Mutating a minibinder against a cyanovirin-N domain-containing protein

The target was a cyanovirin-N domain-containing protein from leotiomyceta.

Target sequence: MHFQTLLPAAVLLLATTVQGAHITWKRHSTNTCNDSGGQWHQATPGQCNALSETDRAIEIYVDDRNCNFVAYANQGCTGAVQHKYHGRGCHDMRSNDWSLRMEC

Starting binder: DKINDIKQLIKLTTDTIISKIKQIIALIIQLITGTAPDPIKTIEEIINTTEHLIEVIEIYIELEEELKEEIEKQQ

Structure prediction before any mutation:
């Protein structure tokens, strides 16, 4: 006998609470987002987004106030949480950020 | 190109609006069918998502105005 009948319900509840949650964002090679930057992307909860050494800031155009864009020390959204970004605008990545995941 | 950048943002913002509408509809269906695990929380989520939807619609309107201005500026 396991908690397995409760796990499907918890997964369904989590999925419904994050349905429609998006962050529209882009990477920048400057700390002030005054470069043209990369393409605009739409992040979804749980999706890991890689960063590179040339990524100095992120710009958020459409936010989701129930969620954060969480930065991690390693690729694959592993290692120590470095920062939690939220709010529209330019976010200087002062920490050692190597991946980002939208978390609600 | 700035015009293309704004058009891309309009597309992504529209996708977000559609997704939030779908979320609200799904939550309403849960209430009607009695399948909501916590109906009070579900109602709170509908209200919160509706408020956020309004904010995103305002961003969409801003983007359409910016597009019109940028097109006029480049003529």
């Amino acid at each position: 006998m396991h908690f397995q009948t409760l796990l499907p319900a918890a997964v369904l509840l989590l999925a419904t609470t994050v349905q429609g949650a998006h962050i529209t964002w882009k990477r920048h090679s400057t700390n002030t987002c005054n470069d043209s930057g990369g393409q605009w992307h739409q992040a979804t909860p749980g999706q890991c987004n890689a960063l590179s050494e040339t990524d100095r800031a992120i710009e958020i155009y459409v936010d989701d106030r129930n969620c954060n864009f969480v930065a991690y020390a390693n690729q694959g959204c592993t290692g120590a949480v470095q920062h939690k970004y939220h709010g529209r605008g330019c976010h200087d990545m002062r920490s050692n950020d190597w991946s980002l995941r939208m978390e609600c | 190109d700035k015009i293309n950048d704004i058009k891309q943002l309009i597309k992504l913002t529209t996708d977000t609006i559609i997704s939030k509408i779908k979320q609200i509809i799904a939550l309403i269906i849960q209430l009607i069918t009695g399948t909501a695990p916590d109906p009070i929380k579900t109602i709170e989520e509908i209200i919160n998502t509706t408020e956020h939807l309004i904010e995103v619609i305002e961003i969409y309107i801003e983007l359409e105005e910016e597009l019109k201005e940028e097109i006029e500026k480049q003529q």

Every structure and binding effect described here was predicted by computation, and none was measured.

1. L9->I was predicted to weaken binding to the target. L9, in the binder's first helix, had rested against the target's aromatic W40 and Y61, and the variant could not be placed reliably. Isoleucine is just as hydrophobic but branches closer to the backbone, so shape probably mattered. The starting design remained the incumbent.

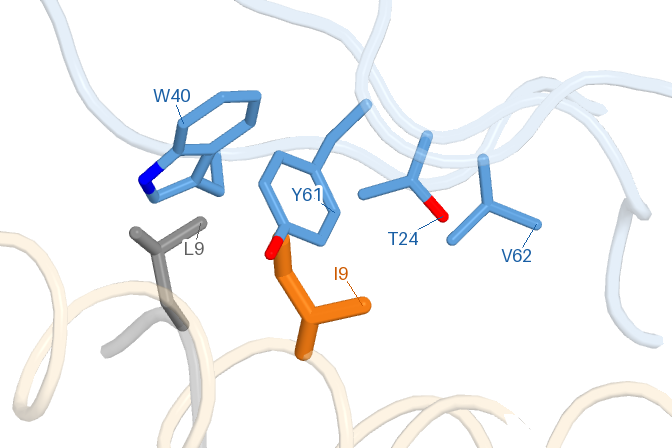
Binder L9->I near target W40 and Y61, with the old side chain gray, the new one orange and target residues blue. Each close-up shows one of several predicted models, with close polar atoms joined by dashes; the discussion ignores those that don't recur across predictions.

2. In complex with the target, the variant with L12->Q, K20->Q, Q23->I and E66->W was modelled as strongly affinity-reducing, and was dropped. No dependable pose emerged. Binder L12 had lain against target T24, W40 and Q42, K20 had formed a salt bridge with target D64, and Q23 had hydrogen-bonded to the target's Q19 backbone. The mutations removed nonpolar surface, a charge and a hydrogen-bonding group together, so the cause could not be isolated.

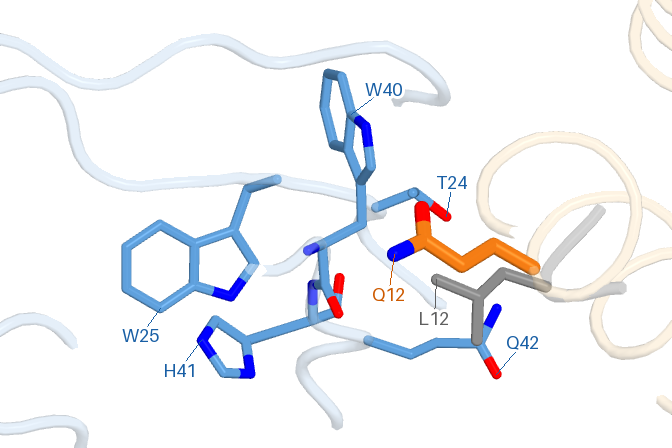
Binder L12->Q near target T24, W40 and Q42, with the variant laid onto the earlier pose.

3. For this binder, Q8->N, L9->V, E45->M and E62->A were together expected to hinder binding, and were not kept. The candidate's placement was uncertain. Binder Q8 had hydrogen-bonded to target Q39 and the W40 backbone, whereas E45 and E62 had made little or no contact. Shortening both Q8 and L9 may have loosened the hold on W40.

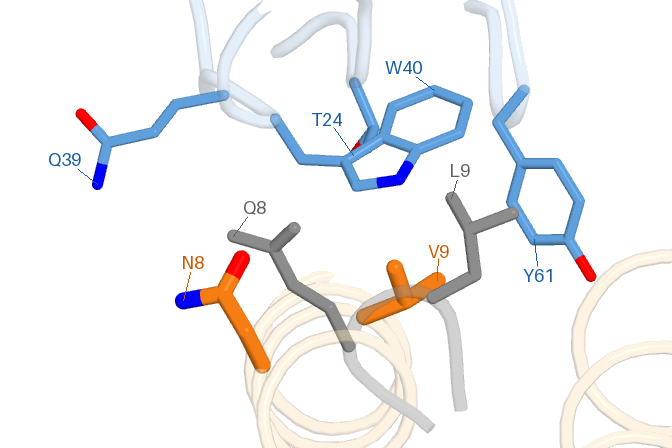
Binder L9->V and Q8->N near target Q39, W40 and Y61.

4. S19->W left predicted binding about unchanged, so the incumbent stayed. The serine had touched target G20; the tryptophan spread across T17, G20 and A21 of that loop and hydrogen-bonded to the G20 backbone. However, binder T16 lost its contact with target H22, and binder K20 its hydrogen bond to G20. The gains and losses may have cancelled.

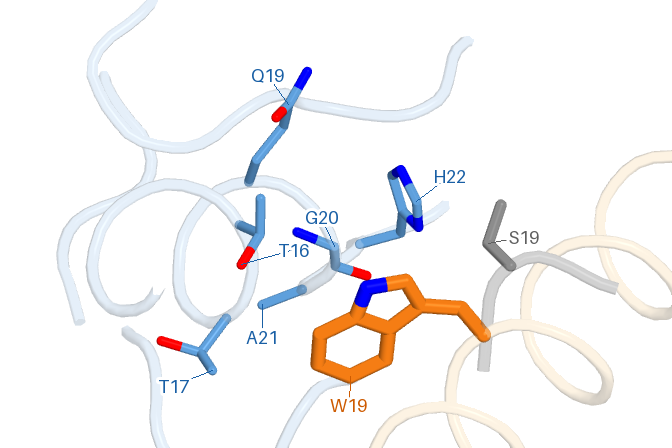
Binder S19->W beside target T17, G20, A21 and H22.

5. The T16->N variant was computed to be affinity-enhancing and became the incumbent. The binder's threonine had hydrogen-bonded to target H22 and Q42, while the asparagine merely leaned on H22, so the local contacts did not explain the gain. Elsewhere, binder Q23 moved from target Q19 to G20, and binder H52 gained a hydrogen bond to target D64. The benefit may have been indirect.

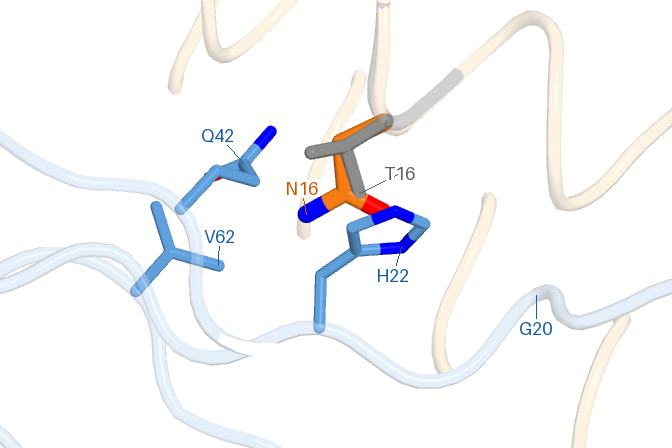
Binder T16->N near target H22 and Q42, with the old binder laid onto the new pose.

6. D5->E, I21->L, E55->R and L63->H were predicted to hinder binding severely, and were discarded. The model gave no trustworthy arrangement. Binder E55 had paired with target R65, so arginine there could have replaced attraction with repulsion. The candidate also lengthened the acid that paired with target K26 and put a more polar residue against target Y61, and either might have contributed.

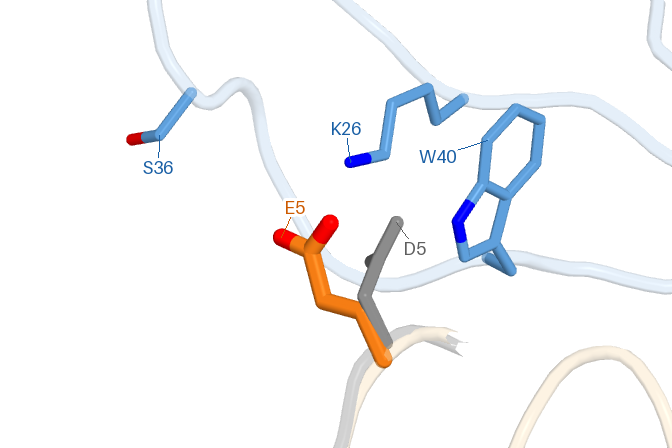
Binder D5->E near target K26 and W40, with the variant laid onto the earlier pose.

7. H52->M left modelled binding essentially unchanged and was not adopted. In the binder's second helix, the histidine had touched and hydrogen-bonded to target D64. Methionine gave up that bond but lay along both D64 and R65, apparently an even exchange of a polar interaction for broader contact.

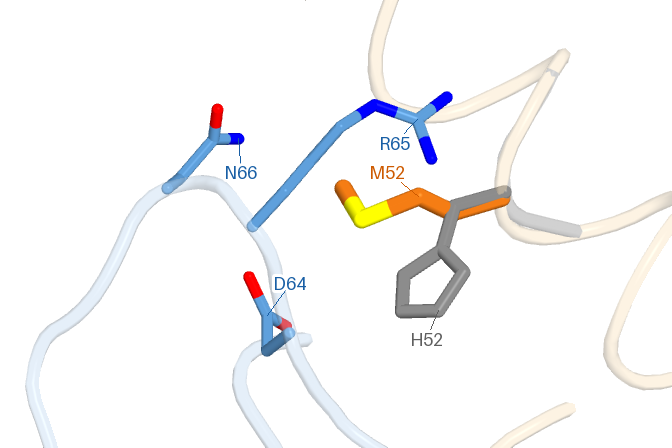
Binder H52->M near target D64 and R65, with the old binder laid onto the new pose.

8. The L9->P variant was predicted to be sharply affinity-reducing, and the incumbent stood. The leucine had bridged target W40 and Y61, and with proline the complex was poorly defined. Proline has less reach and lacks the backbone NH that a helix needs, so it probably disturbed both the contact and the helix carrying it.

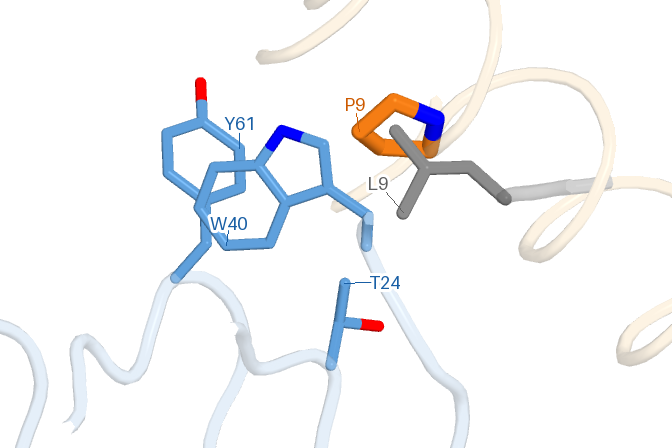
Binder L9->P near target T24, W40 and Y61.

9. Q8->R, I17->M, I29->F and V56->T were expected to hinder binding greatly, and none was retained. The binder could not be positioned with confidence. Its Q8 had rested on target W40 and hydrogen-bonded to that residue's backbone, a fit that arginine may not have reproduced. Binder I17 and I29 had no steady target contact and V56 only grazed target V62, though changing them could have affected the binder's own fold.

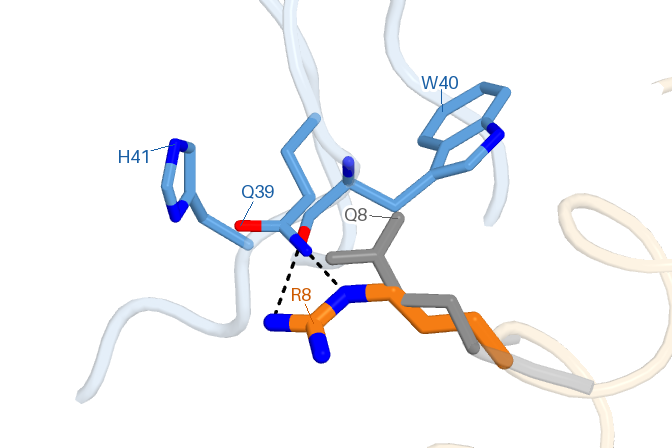
Binder Q8->R near target Q39, W40 and H41.

10. D15->N, N16->T, H52->M and E66->K together strengthened predicted binding, giving a new incumbent. Binder K66 hydrogen-bonded to target Y61, which the glutamate had only brushed, and the restored T16 regained its hydrogen bonds to target H22 and Q42. Binder M52 again lay along target D64 and R65, while N15 remained peripheral. Methionine alone had been neutral and asparagine had earlier outdone threonine at position 16, so the gain plausibly came from N15, K66 or the combination.

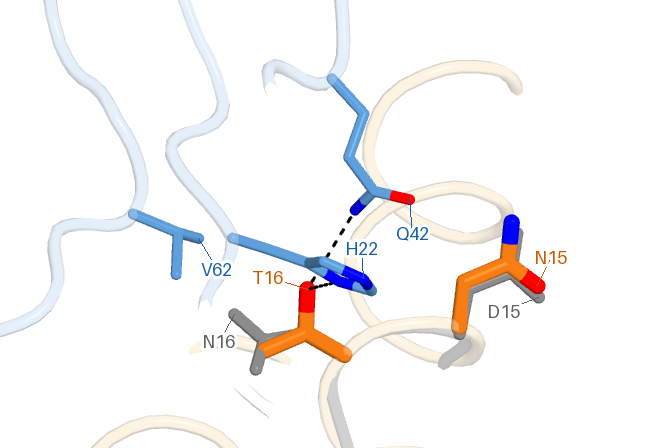
Binder N16->T and D15->N near target H22 and Q42, with the old binder laid onto the new pose.

11. The variant with D5->S, I59->Q and E62->A was modelled as affinity-reducing and was set aside. Binder S5 hydrogen-bonded to target W40 but could not keep the salt bridge to K26. Binder I59 had touched target Y61, V62 and R88, whereas glutamine kept only R88, and binder K66 lost its bond to Y61. New hydrogen bonds to target Q42 and N66 apparently did not make up for the lost charge pair and hydrophobic contact.

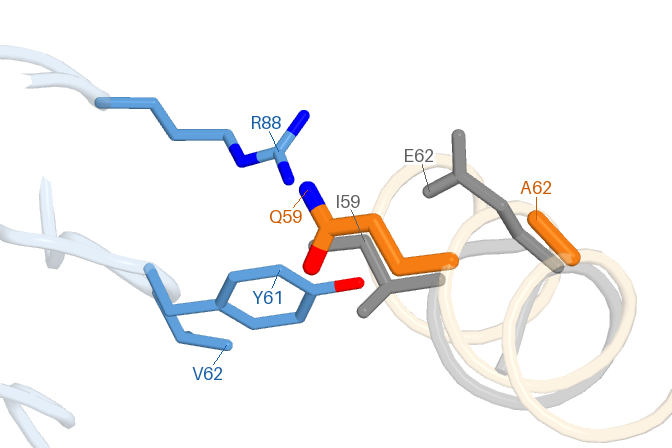
Binder I59->Q and E62->A near target Y61, V62 and R88.

12. For this binder, S19->W, A26->S and N48->D were predicted to help binding, and the candidate became the incumbent. In a shifted pose, binder W19 covered the target loop from Q19 to H22 and hydrogen-bonded to H22, while binder T16 exchanged H22 for the target's A21 backbone. Binder D48 kept the hydrogen bond to target N66 and added a salt bridge to R65; S26 made no steady contact. Tryptophan alone had been neutral in the starting design, so it could not be credited separately.

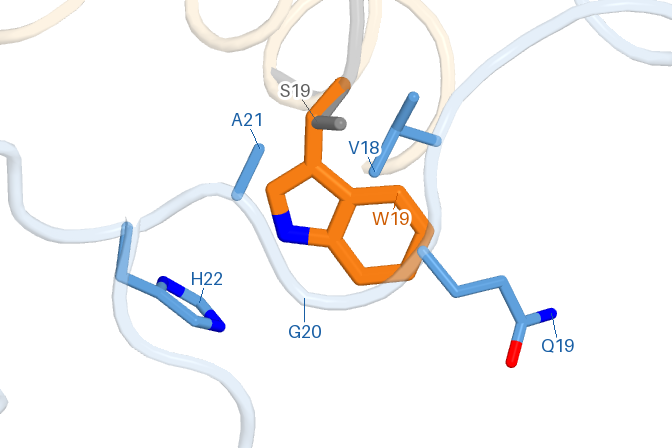
Binder S19->W beside target Q19, G20, A21 and H22, with the old binder laid onto the new pose.

13. D5->S weakened computed binding and was not carried forward. The serine preserved the hydrogen bond to target W40 but lost the salt bridge to K26. The pose also shifted, costing binder W19 its contact with target A21 and its hydrogen bond to H22. This single mutation suggested that hydrogen bonding at position 5 was no substitute for a well-placed negative charge.

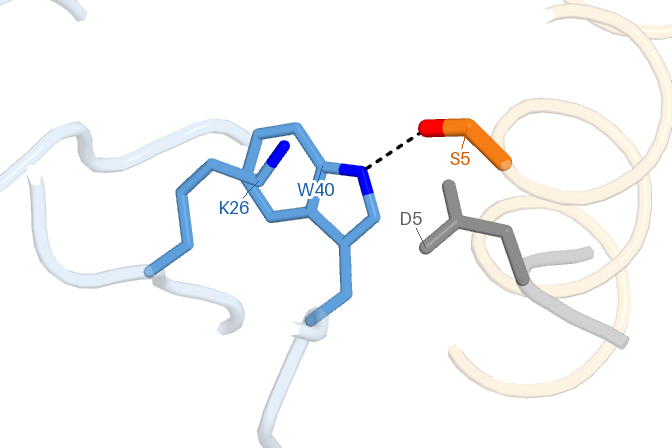
Binder D5->S near target K26 and W40.

14. The variant with N15->L, Q23->A and L63->N was predicted to be strongly affinity-reducing, leaving the incumbent in place. Binder N15 had touched target V18 and hydrogen-bonded to Q42, which leucine only skimmed. Binder A23 met target V18, and N63 stayed against target Y61 with an added hydrogen bond. The pose moved, however, and binder T16 and W19 lost their hydrogen bonds to the target loop, which may have outweighed those additions.

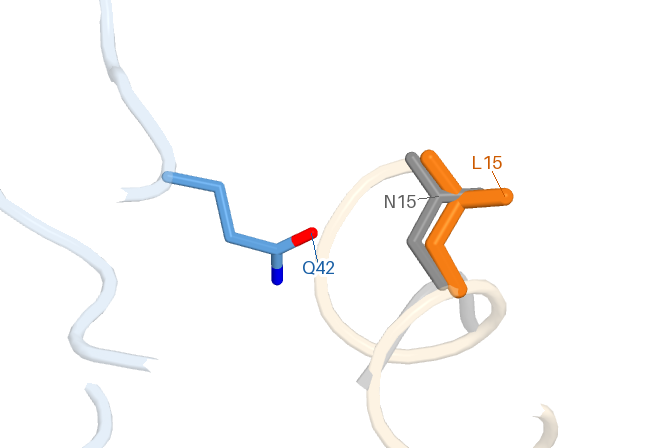
Binder N15->L near target Q42, with the old binder laid onto the new pose.

15. Q8->Y, I18->N and M52->A were expected to hinder binding substantially, and were dropped. Binder Y8 still lay against target W40 but lacked the hydrogen bond to its backbone. Binder N18 lost target T17, and A52 kept target R65 but not D64. Binder D5 also lost its bonds to target K26 and W40, and a new salt bridge from binder E62 to target R88 evidently did not compensate.

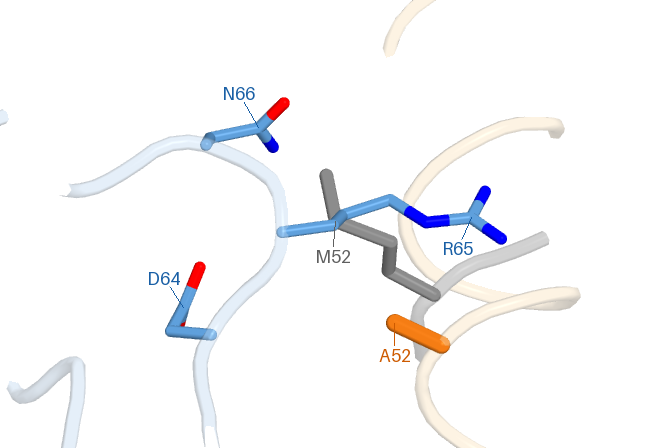
Binder M52->A near target D64, R65 and N66.

16. T13->F, W19->N and K22->V greatly weakened predicted binding, so the incumbent was kept. No reliable complex was obtained. Binder W19 had covered target Q19 through H22, K22 had lain against target L14, and T13 had just reached target V62. Losing the broad indole surface and crowding position 13 were both plausible causes.

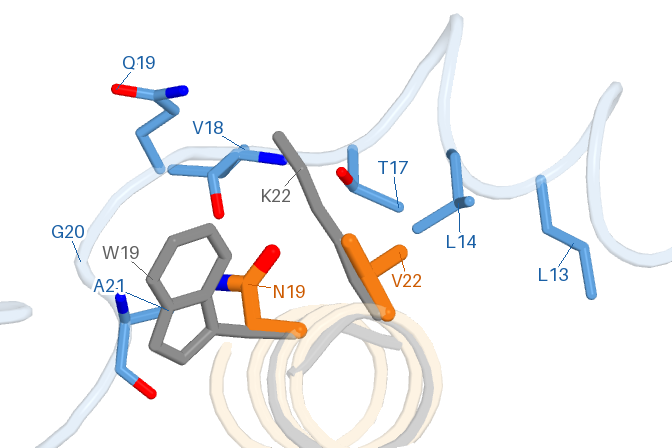
Binder W19->N and K22->V near target L14, Q19, G20 and A21, with the variant laid onto the earlier pose.

17. The variant with Q8->M, L12->A, V56->W and L63->M was computed to be severely affinity-reducing and was discarded. Its pose was left in doubt. Binder L12 had nestled among target T24, W40, H41 and Q42, a space that alanine would largely leave empty. Methionine could not supply binder Q8's hydrogen bond, and tryptophan may have been too large where binder V56 met target V62.

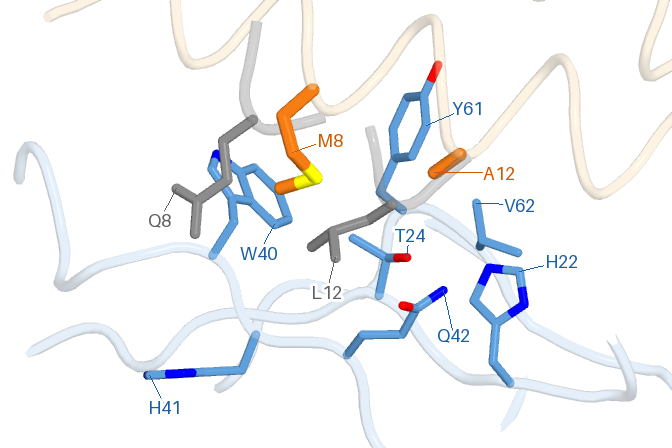
Binder L12->A and Q8->M near target T24, W40, H41 and Q42.

18. L12->Q, N15->S, Q23->V and L63->R were predicted to hinder binding heavily, and the incumbent stayed. The candidate had no well-supported placement. It made polar the binder leucines that met target W40 and Y61, and shortened the asparagine that bonded to target Q42. Every candidate that replaced binder L12 fared much worse, although always with other mutations present.

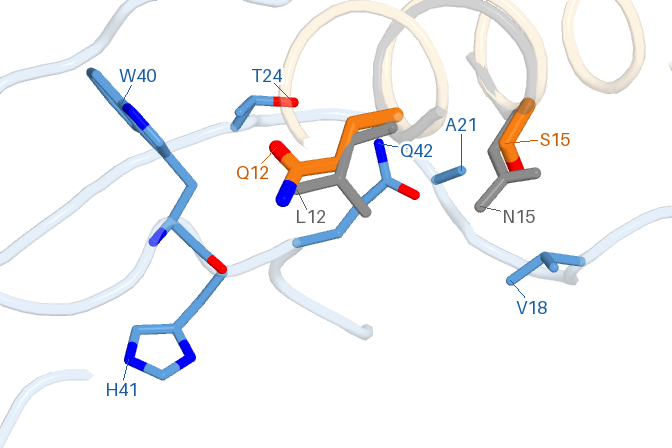
Binder L12->Q and N15->S near target V18, W40 and Q42, with the variant laid onto the earlier pose.

The best design was candidate 12, which differed from the start by D15->N, S19->W, A26->S, N48->D, H52->M and E66->K. It was predicted to bind far better than the starting design, with a confidently modelled interface.

Final binder: DKINDIKQLIKLTTNTIIWKIKQIISLIIQLITGTAPDPIKTIEEIIDTTEMLIEVIEIYIELEEKLKEEIEKQQ

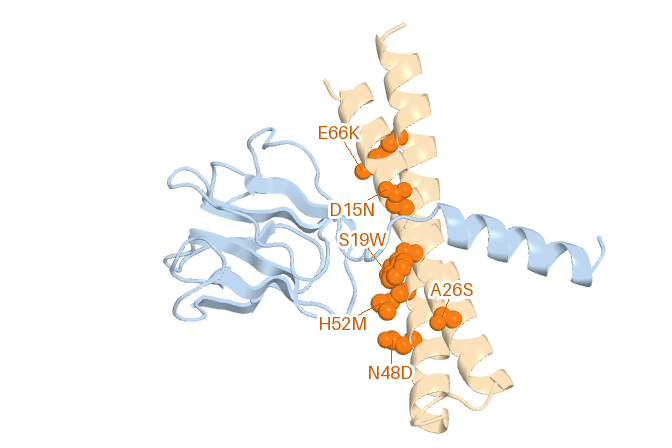
The final complex, with the target pale blue, the binder pale orange and side chains that differ from the start as orange spheres.

The predictions favored a hydrophobic center, with binder L9 and L12 against target W40, and L9, V56, I59 and L63 across target Y61 and V62. Leucine at position 9 had the most direct support, since even isoleucine did worse. Around that center, the favored design used polar side chains of suitable reach: binder Q8 for the target's W40 backbone, N15 and T16 for target Q42, and K66 for target Y61. Binder W19 covered the target loop from Q19 to H22, although it was part of an improvement only in combination.

The predictions also favored complementary charges, with binder D5 facing target K26, binder K20 facing target D64, and binder D48, E51 and E55 around target R65. Of these, only D5 was tested alone. Position 52 accepted histidine or methionine, and the preference at position 16 appeared to depend on context. The predictions argued against isoleucine or proline at position 9 and against removing the charge at position 5. With less certainty, because the mutations came in groups, they also disfavored shrinking the central hydrophobic residues or making them polar, replacing binder Q8, and putting a positive charge opposite target R65.